Reshaping a nanobody against a LexA DNA-binding domain

The target is a LexA repressor DNA-binding domain-containing protein from Chloroflexota, possibly just one domain of it. All structures and binding effects here are predictions from modelled interfaces, not measurements.

Target sequence: MTTSMPRRMQPITRKVYIFVRDYIHDNRRSPTLREIGNACYISHTSVIRHLDKLEGMGWLEREPNMPRSMRLGDLAPDAD

Starting nanobody: QVQLVESGGGLVQPGGSLRLSCAASGFTFTNYLMNWYRQVPGQGLEWVTSISRGGKTGYADSVKGRFTVSRDNPKSTVSLQMNSLKPEDTGVYYCMALHVRNIDIEHWGQGTQVTVSS

Modelled complex:
């Protein structure tokens, strides 16, 4: 197909988001990058790439240089 | 049944403005995060902006301060005001609805062409 068609967010990016959302809900704290990588079966570098995408879209937020500082952003699908 | 229909695209000179509109039908509009994406020639699909069911907004860095997204929940419409348009804004703009409780459910419009050129 030569016409560009919109594509869904990559399944793995969605899996990372769902894990982070559910982890925060269940534990009332942010997961670590290691916990995300282990749960989603992806490398440390891949975790960072997907978190950067999610943060850029406002689905997640985090404080610079603060471990365990991830939280749902204002644009997370179920934020309201 | 489900339908998203974009309108308002066209040809505009650099520095000009356009207002895109997206009319939604066939689903419960207030259960959805509403999004604008664009397909820029020579680049992949790019997120432009989102507006939450409660009216919170976010923008890609490339459009901040120039674009404003809004939604009218009673009318099931989302709008994108695009000001100070640049040639790099040229592309096909898509409206996308993402279900807030099941992020595998997404609906896409057919797109509307925006061309910014002298």
């Amino acid at each position: 197909m030569t016409t560009s068609m919109p594509r869904r967010m990559q399944p793995i990016t969605r899996k990372v988001y769902i894990f982070v959302r559910d982890y925060i809900h269940d534990n009332r704290r942010s997961p670590t990058l290691r916990e995300i990588g282990n749960a989603c079966y992806i490398s440390h570098t891949s975790v960072i790439r997907h978190l950067d995408k999610l943060e850029g879209m406002g689905w997640l937020e985090r404080e610079p240089n603060m471990p365990r500082s991830m939280r749902l952003g204002d644009l997370a699908p179920d934020a309201d | 049944q489900v339908q998203l229909v974009e309108s308002g695209g066209g040809l505009v000179q650099p520095g000009g403005s356009l207002r895109l509109s997206c009319a939604a039908s066939g689903f419960t509009f207030t259960n959805y995060l509403m999004n604008w994406y664009r397909q820029v020639p020579g680049q992949g699909l790019e997120w432009v902006t989102s507006i939450s069911r409660g009216g919170k907004t976010g923008y890609a860095d490339s459009v901040k301060g120039r674009f404003t997204v809004s939604r009218d929940n009673p009318k099931s419409t989302v709008s994108l005001q695009m000001n100070s348009l640049k040639p790099e804004d040229t592309g096909v703009y898509y409206c996308m609805a993402l279900h807030v409780r099941n992020i595998d459910i997404e609906h896409w419009g057919q797109g509307t062409q925006v061309t910014v050129s002298s």

Residues are numbered sequentially along each chain, not by an antibody scheme. In the starting pose, the binder's CDR3 lays I103 against target R14, Y17, I18 and P77, while its D104 and E106 form salt bridges with target R14, and E106 also with R8. Binder L33 and L98 rest on target W59. CDR2 meets target D74 and D80, and framework residues touch target P6 and M57.

Each trial makes one or more swaps in the template, the best binder so far, and is compared with it.

Problem 1. What is the likely effect of L98I?

Solution. Likely no real change in binding, so the template stays. In CDR3, isoleucine rests on target W59 and P77 just as leucine does. Binder L33 and W108 pick up contacts elsewhere, to no evident benefit. One branched hydrocarbon seems to serve this nonpolar patch as well as the other.

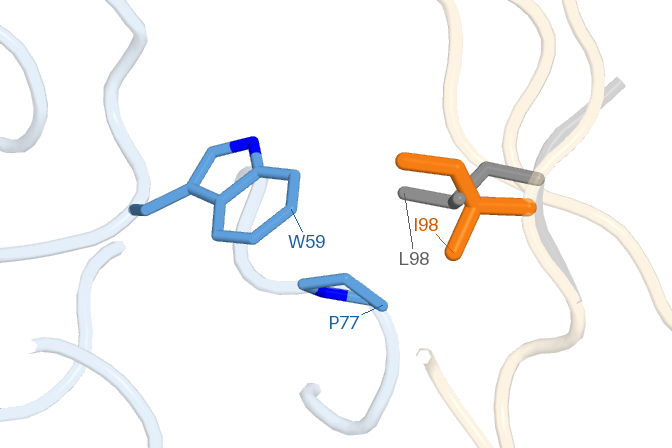
L98I beside target W59 and P77, with the old side chain in gray, the new one in orange and target residues in blue. Only one of the repeated predictions is pictured each time, with dashes for its possible hydrogen bonds; the description keeps to bonds found in a majority of the models.

Problem 2. Does L33W improve or worsen binding to the target?

Solution. It is predicted to worsen it greatly, and is dropped. The CDR1 leucine lies against target W59, whereas the tryptophan variant has no reliable pose. A plausible inference is that the rigid double ring needs more room than this site offers.

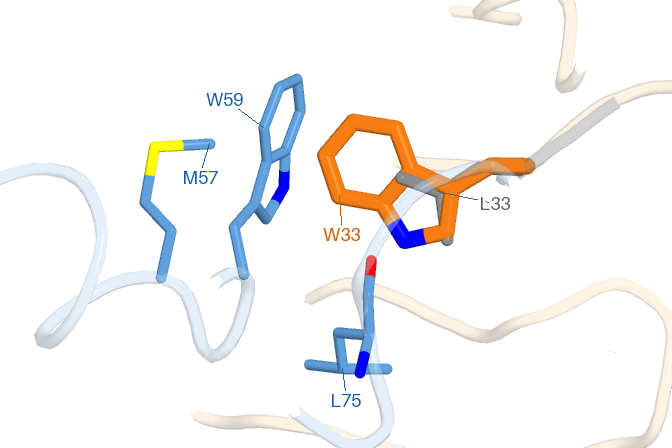
L33W laid onto the earlier design's pose, near target M57, W59 and L75.

Problem 3. Predict the outcome of L33I+G54R on complex formation.

Solution. Complex formation is predicted to be disfavoured, so neither swap is kept. Binder residue 33 shifts from target W59 to P77. In CDR2, the backbone hydrogen bond from G54 to target D80 gives way to an arginine salt bridge. Losing the W59 contact may outweigh that charge pair, but the two swaps cannot be judged separately.

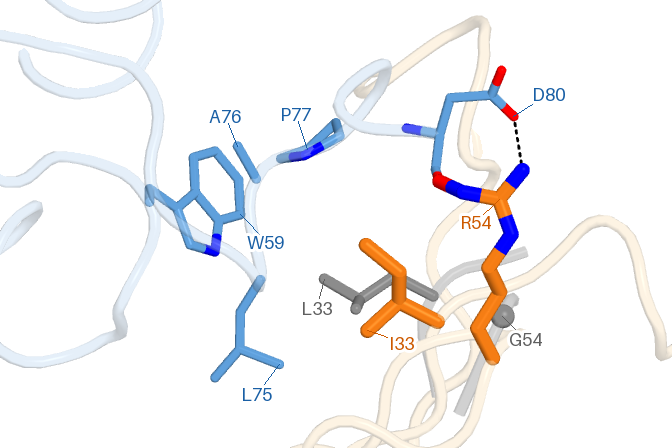
L33I+G54R with target W59, L75, P77 and D80.

Problem 4. Compare R53G+I103T with the template: which binds more tightly?

Solution. The template, by a wide predicted margin, and it stays. Binder R53 leans on target D80, and I103 covers target R14, Y17, I18 and P77. With both replaced, no trustworthy pose emerges. Glycine removes a side chain, and threonine offers a smaller, more polar one to a largely greasy site. Either could be responsible.

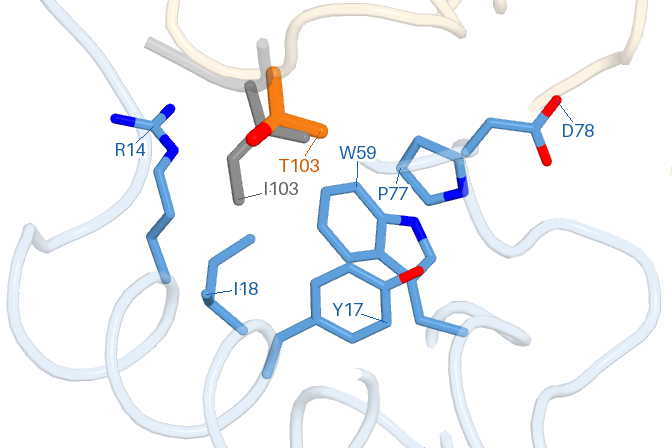
The I103T swap among target R14, Y17, I18 and P77.

Problem 5. Does S50N hold onto the target as well as before?

Solution. No, its predicted hold is weaker, and the serine stays. That CDR2 serine only grazes target L75. Asparagine sits against L75 and hydrogen-bonds to the backbone of target M57. Meanwhile, binder W108 gains contact with target R7, and binder E106 trades its salt bridge with target R8 for a bond to the M9 backbone. The added contacts do not explain the decline, though a larger polar group may be costly to bury here.

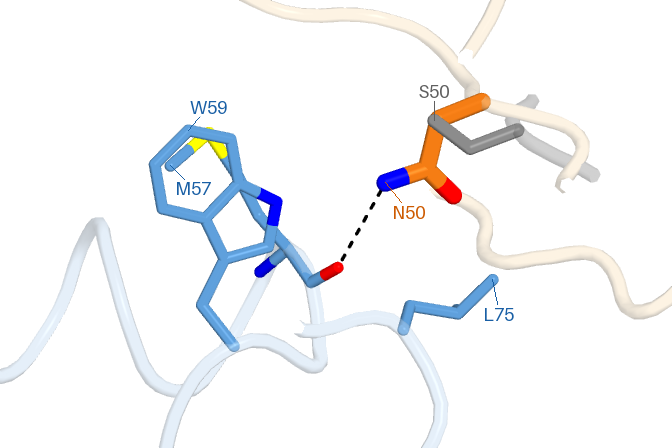
S50N near target M57, W59 and L75.

Problem 6. What is the likely effect of L98P?

Solution. Likely a large loss in binding, so it is discarded. Leucine reaches target W59 and P77, but with proline the complex cannot be placed with confidence. Proline has a short reach, lacks a backbone NH and restricts the chain, so it may distort the base of CDR3.

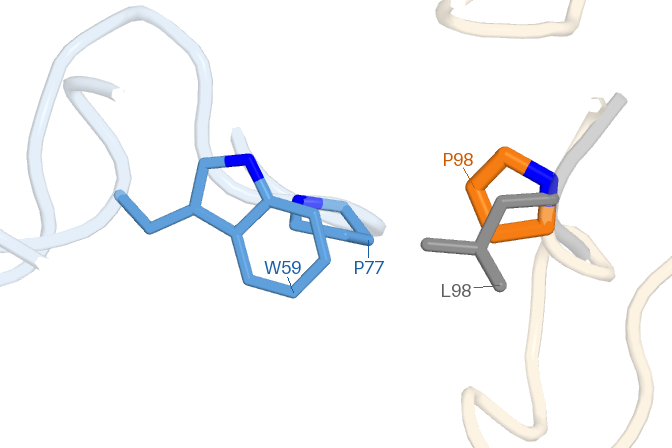
L98P beside target W59 and P77.

Problem 7. Does L98M improve or worsen binding?

Solution. Neither; it looks neutral in the prediction, and leucine remains. Methionine keeps the contact with target W59 and lets go of P77. Together, the swaps at binder position 98 suggest that exact shape matters little, provided the residue is nonpolar, reaches W59 and leaves the backbone undisturbed.

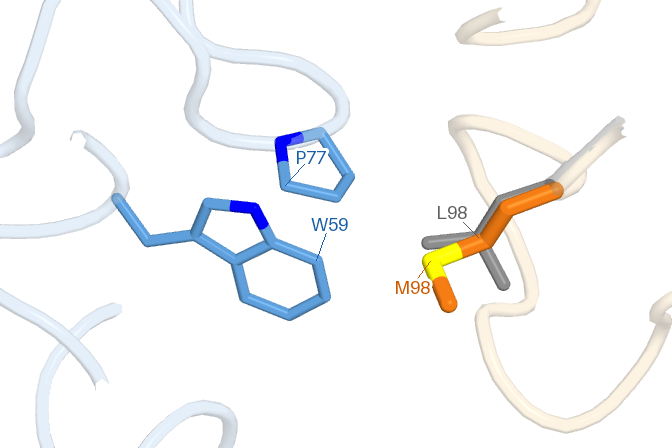
L98M beside target W59 and P77.

Problem 8. Predict the outcome of G58D+I103L on complex formation.

Solution. Complex formation is predicted to be strongly disfavoured, and the template is unchanged. Binder G58, in CDR2, just brushes target L75, while I103 lies on target R14, Y17, I18 and P77. The variant has no dependable pose. Aspartate brings negative charge toward a region containing target E55 and D74, which makes it the likelier suspect, but this pair does not isolate it.

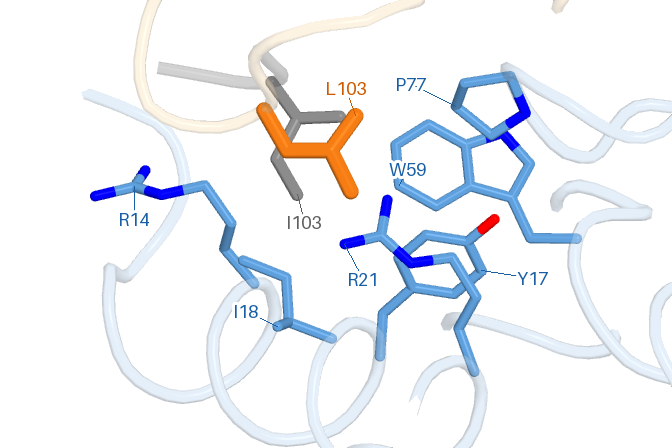
The I103L swap among target R14, Y17, I18, R21 and P77.

Problem 9. Compare S50E with the template: which binds more tightly?

Solution. The template is expected to bind far more tightly, and is retained. Serine makes only glancing contact with target L75, and glutamate leaves no credible pose. Burying a charge beside target M57, W59 and L75 would be expensive. Both larger polar replacements fare worse, suggesting that binder position 50 is better left small.

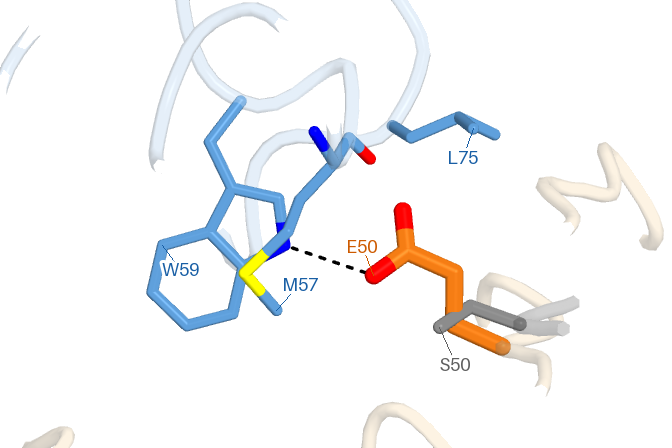
S50E near target M57, W59 and L75.

Problem 10. Does G58R hold onto the target as well as before?

Solution. Yes, and it is predicted to hold even better, so it becomes the template. Where glycine hardly reached target L75, arginine lies along the target's M57, G58 and L75, hydrogen-bonds to its E55 backbone and forms a salt bridge with its D74. The long stem and positive tip appear to suit a helix end, where backbone carbonyls are exposed. Elsewhere, binder L33 gains target L75, E106 bonds to the target M9 backbone, and W108 leaves target P6 for the R7 backbone.

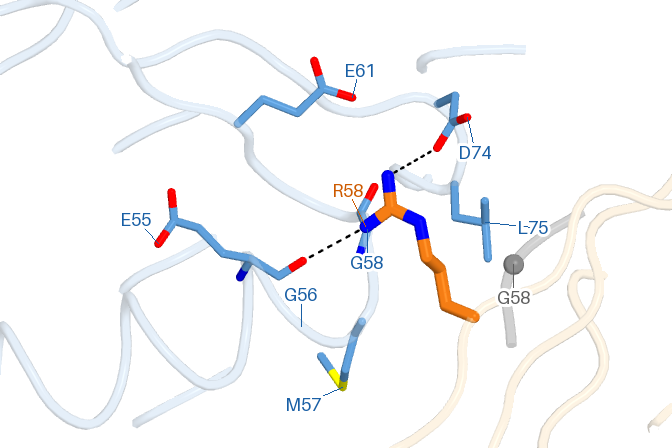
Binder G58R with target E55, G56, M57, G58, D74 and L75.

Problem 11. What is the likely effect of G54S?

Solution. Likely a gain in binding, and the swap joins G58R in the template. At this stage binder G54 has no consistent contact, and serine only skims target D80. Binder V100 settles on target P77 and gives up a backbone bond with target D78. Binder L33 loses target L75, and R58 loses its salt bridge with target D74. These shifts do not clearly explain the gain, although a small hydroxyl is a reasonable neighbour for aspartate.

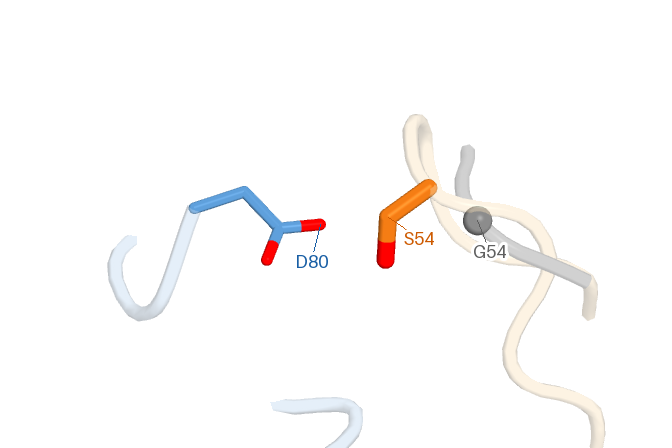
G54S near target D80.

Problem 12. Does V100K improve or worsen binding?

Solution. It is predicted to worsen it sharply, so valine stays. This CDR3 valine sits on target P77, whereas lysine scarcely touches P77 or D78. The salt bridge between binder R58 and target D74 returns without rescuing the design. Compact nonpolar contact with the proline ring appears more useful than a flexible positive charge near the acidic tail.

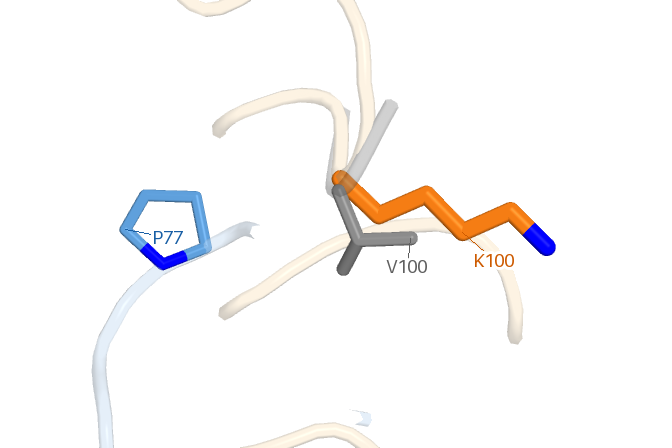
V100K beside target P77.

Problem 13. Predict the outcome of I103L+D104W on complex formation.

Solution. Complex formation is predicted to be favoured, and both swaps enter the template. Leucine preserves the isoleucine's contacts with target R14, Y17, I18 and P77, including a backbone hydrogen bond to R14. Tryptophan gives up the aspartate's salt bridge with R14 and spreads over target P11, R14, K15 and I18. Binder L33 also gains target P77.

Arginine and lysine have hydrocarbon stems, so a basic helix face can accommodate an aromatic ring. That may drive the gain, though neither swap is tested alone. Leucine's acceptance here also strengthens the suspicion against G58D in trial 8.

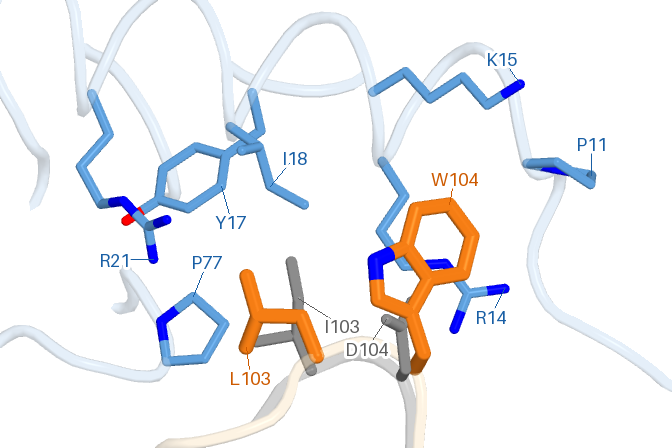
I103L+D104W against target P11, R14, K15, Y17, I18 and P77.

Problem 14. Compare E106W with the template: which binds more tightly?

Solution. The template wins this prediction by a large margin and stays. The CDR3 glutamate touches target R8, hydrogen-bonds to the target M9 backbone and forms a salt bridge with target R14. Tryptophan touches both arginines but makes neither polar link. Framework Y94 and W108 also lose target R7, with Y94 moving to P6. The carboxylate probably helps hold the target's N-terminal segment in place.

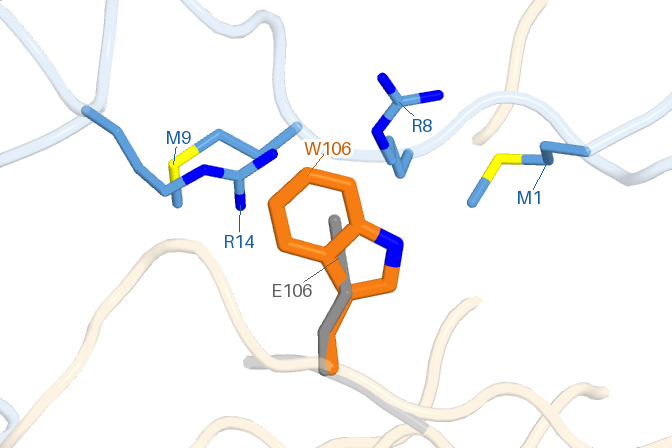
E106W near target R8, M9 and R14.

Problem 15. Does R58W hold onto the target as well as before?

Solution. No, it is predicted to hold far less well, and arginine is kept. Binder R58 now bonds to the backbones of target E55 and G56 while lying over the target's G56, M57, G58 and L75. Tryptophan yields no convincing pose. Bulk alone seems insufficient, since a rigid ring cannot reproduce arginine's flexible reach and hydrogen-bonding tip.

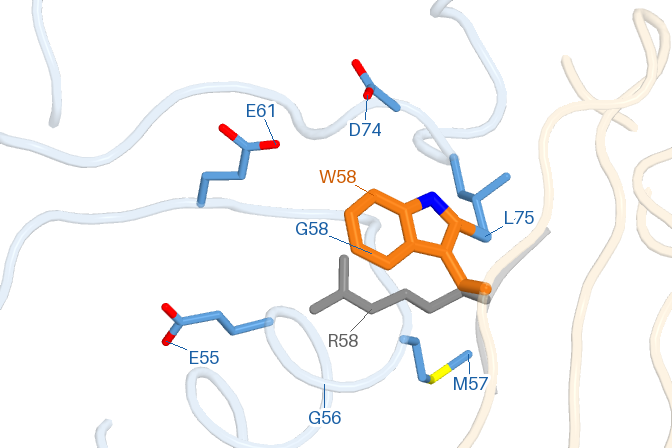
Binder R58W with target E55, G56, M57, G58, D74 and L75.

Problem 16. What is the likely effect of L33R?

Solution. Likely a large loss in binding, so the template stands. Binder L33 nestles against target W59 and P77, and with arginine the pose becomes uncertain. A long, charged side chain probably fits this nonpolar site poorly. Considering the tryptophan result too, size may be part of the difficulty.

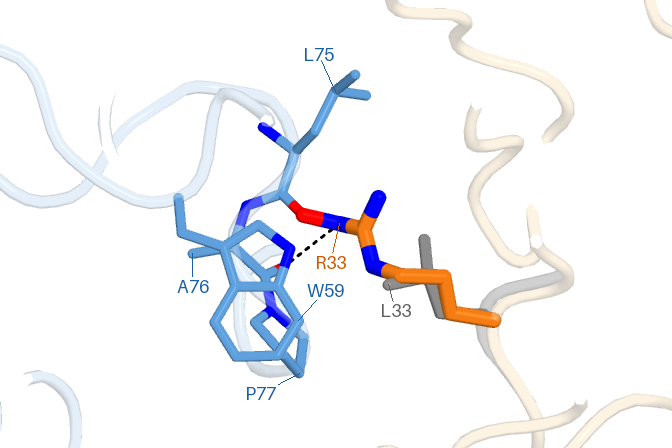
L33R near target W59, L75, A76 and P77.

Problem 17. Does N31G improve or worsen binding?

Solution. Neither; the predicted effect is neutral, and asparagine remains. Neither residue makes lasting contact with the target from this CDR1 position, so there is presumably little to gain or lose.

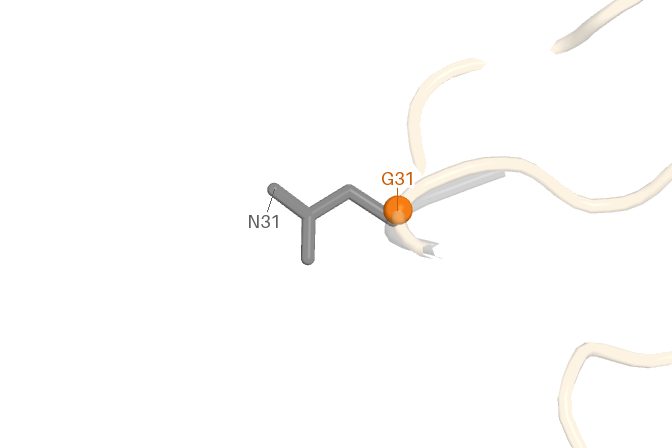
N31G, with no target residue close enough to be drawn.

The best design overall is the template from trial 13, carrying G54S+G58R+I103L+D104W. It is predicted to bind far better than the start, with a confidently modelled interface.

Final nanobody: QVQLVESGGGLVQPGGSLRLSCAASGFTFTNYLMNWYRQVPGQGLEWVTSISRSGKTRYADSVKGRFTVSRDNPKSTVSLQMNSLKPEDTGVYYCMALHVRNLWIEHWGQGTQVTVSS

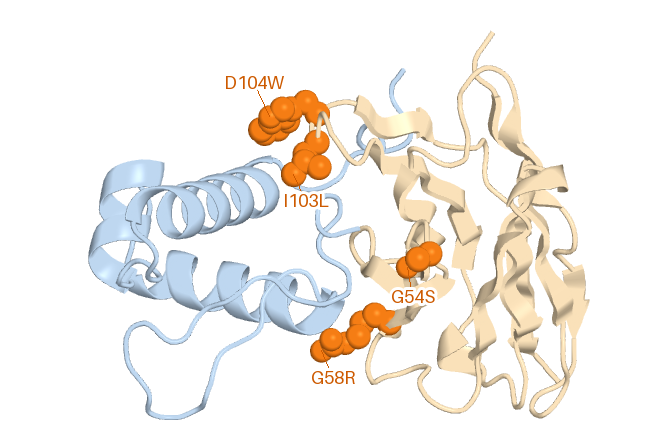
The final complex, with the target in pale blue, the binder in pale orange and side chains that differ from the start as orange spheres.

The predictions favor a nonpolar centre over target W59 and P77: leucine at binder position 33, leucine, isoleucine or methionine at 98, and valine at 100. Against the target helix bearing R14 and I18, they favor leucine at 103 together with tryptophan at 104.

Around that centre, they favor well-placed polar groups. Binder R58 meets the backbone of target E55 and G56, and binder E106 links target R14 and M9, with framework Y94, W108 and G109 holding target R7 nearby. Binder S52 and S54 both hydrogen-bond to target D80 in the final model.

The predictions argue against tryptophan or arginine at binder position 33, larger polar residues at 50, proline at 98, lysine at 100, and tryptophan at 58 or 106. Aspartate at 58 and threonine at 103 are suspect, though each appears only in a pair. An added salt bridge is no guarantee of better predicted binding, and an aromatic ring seems useful only where it finds room without displacing an important polar link.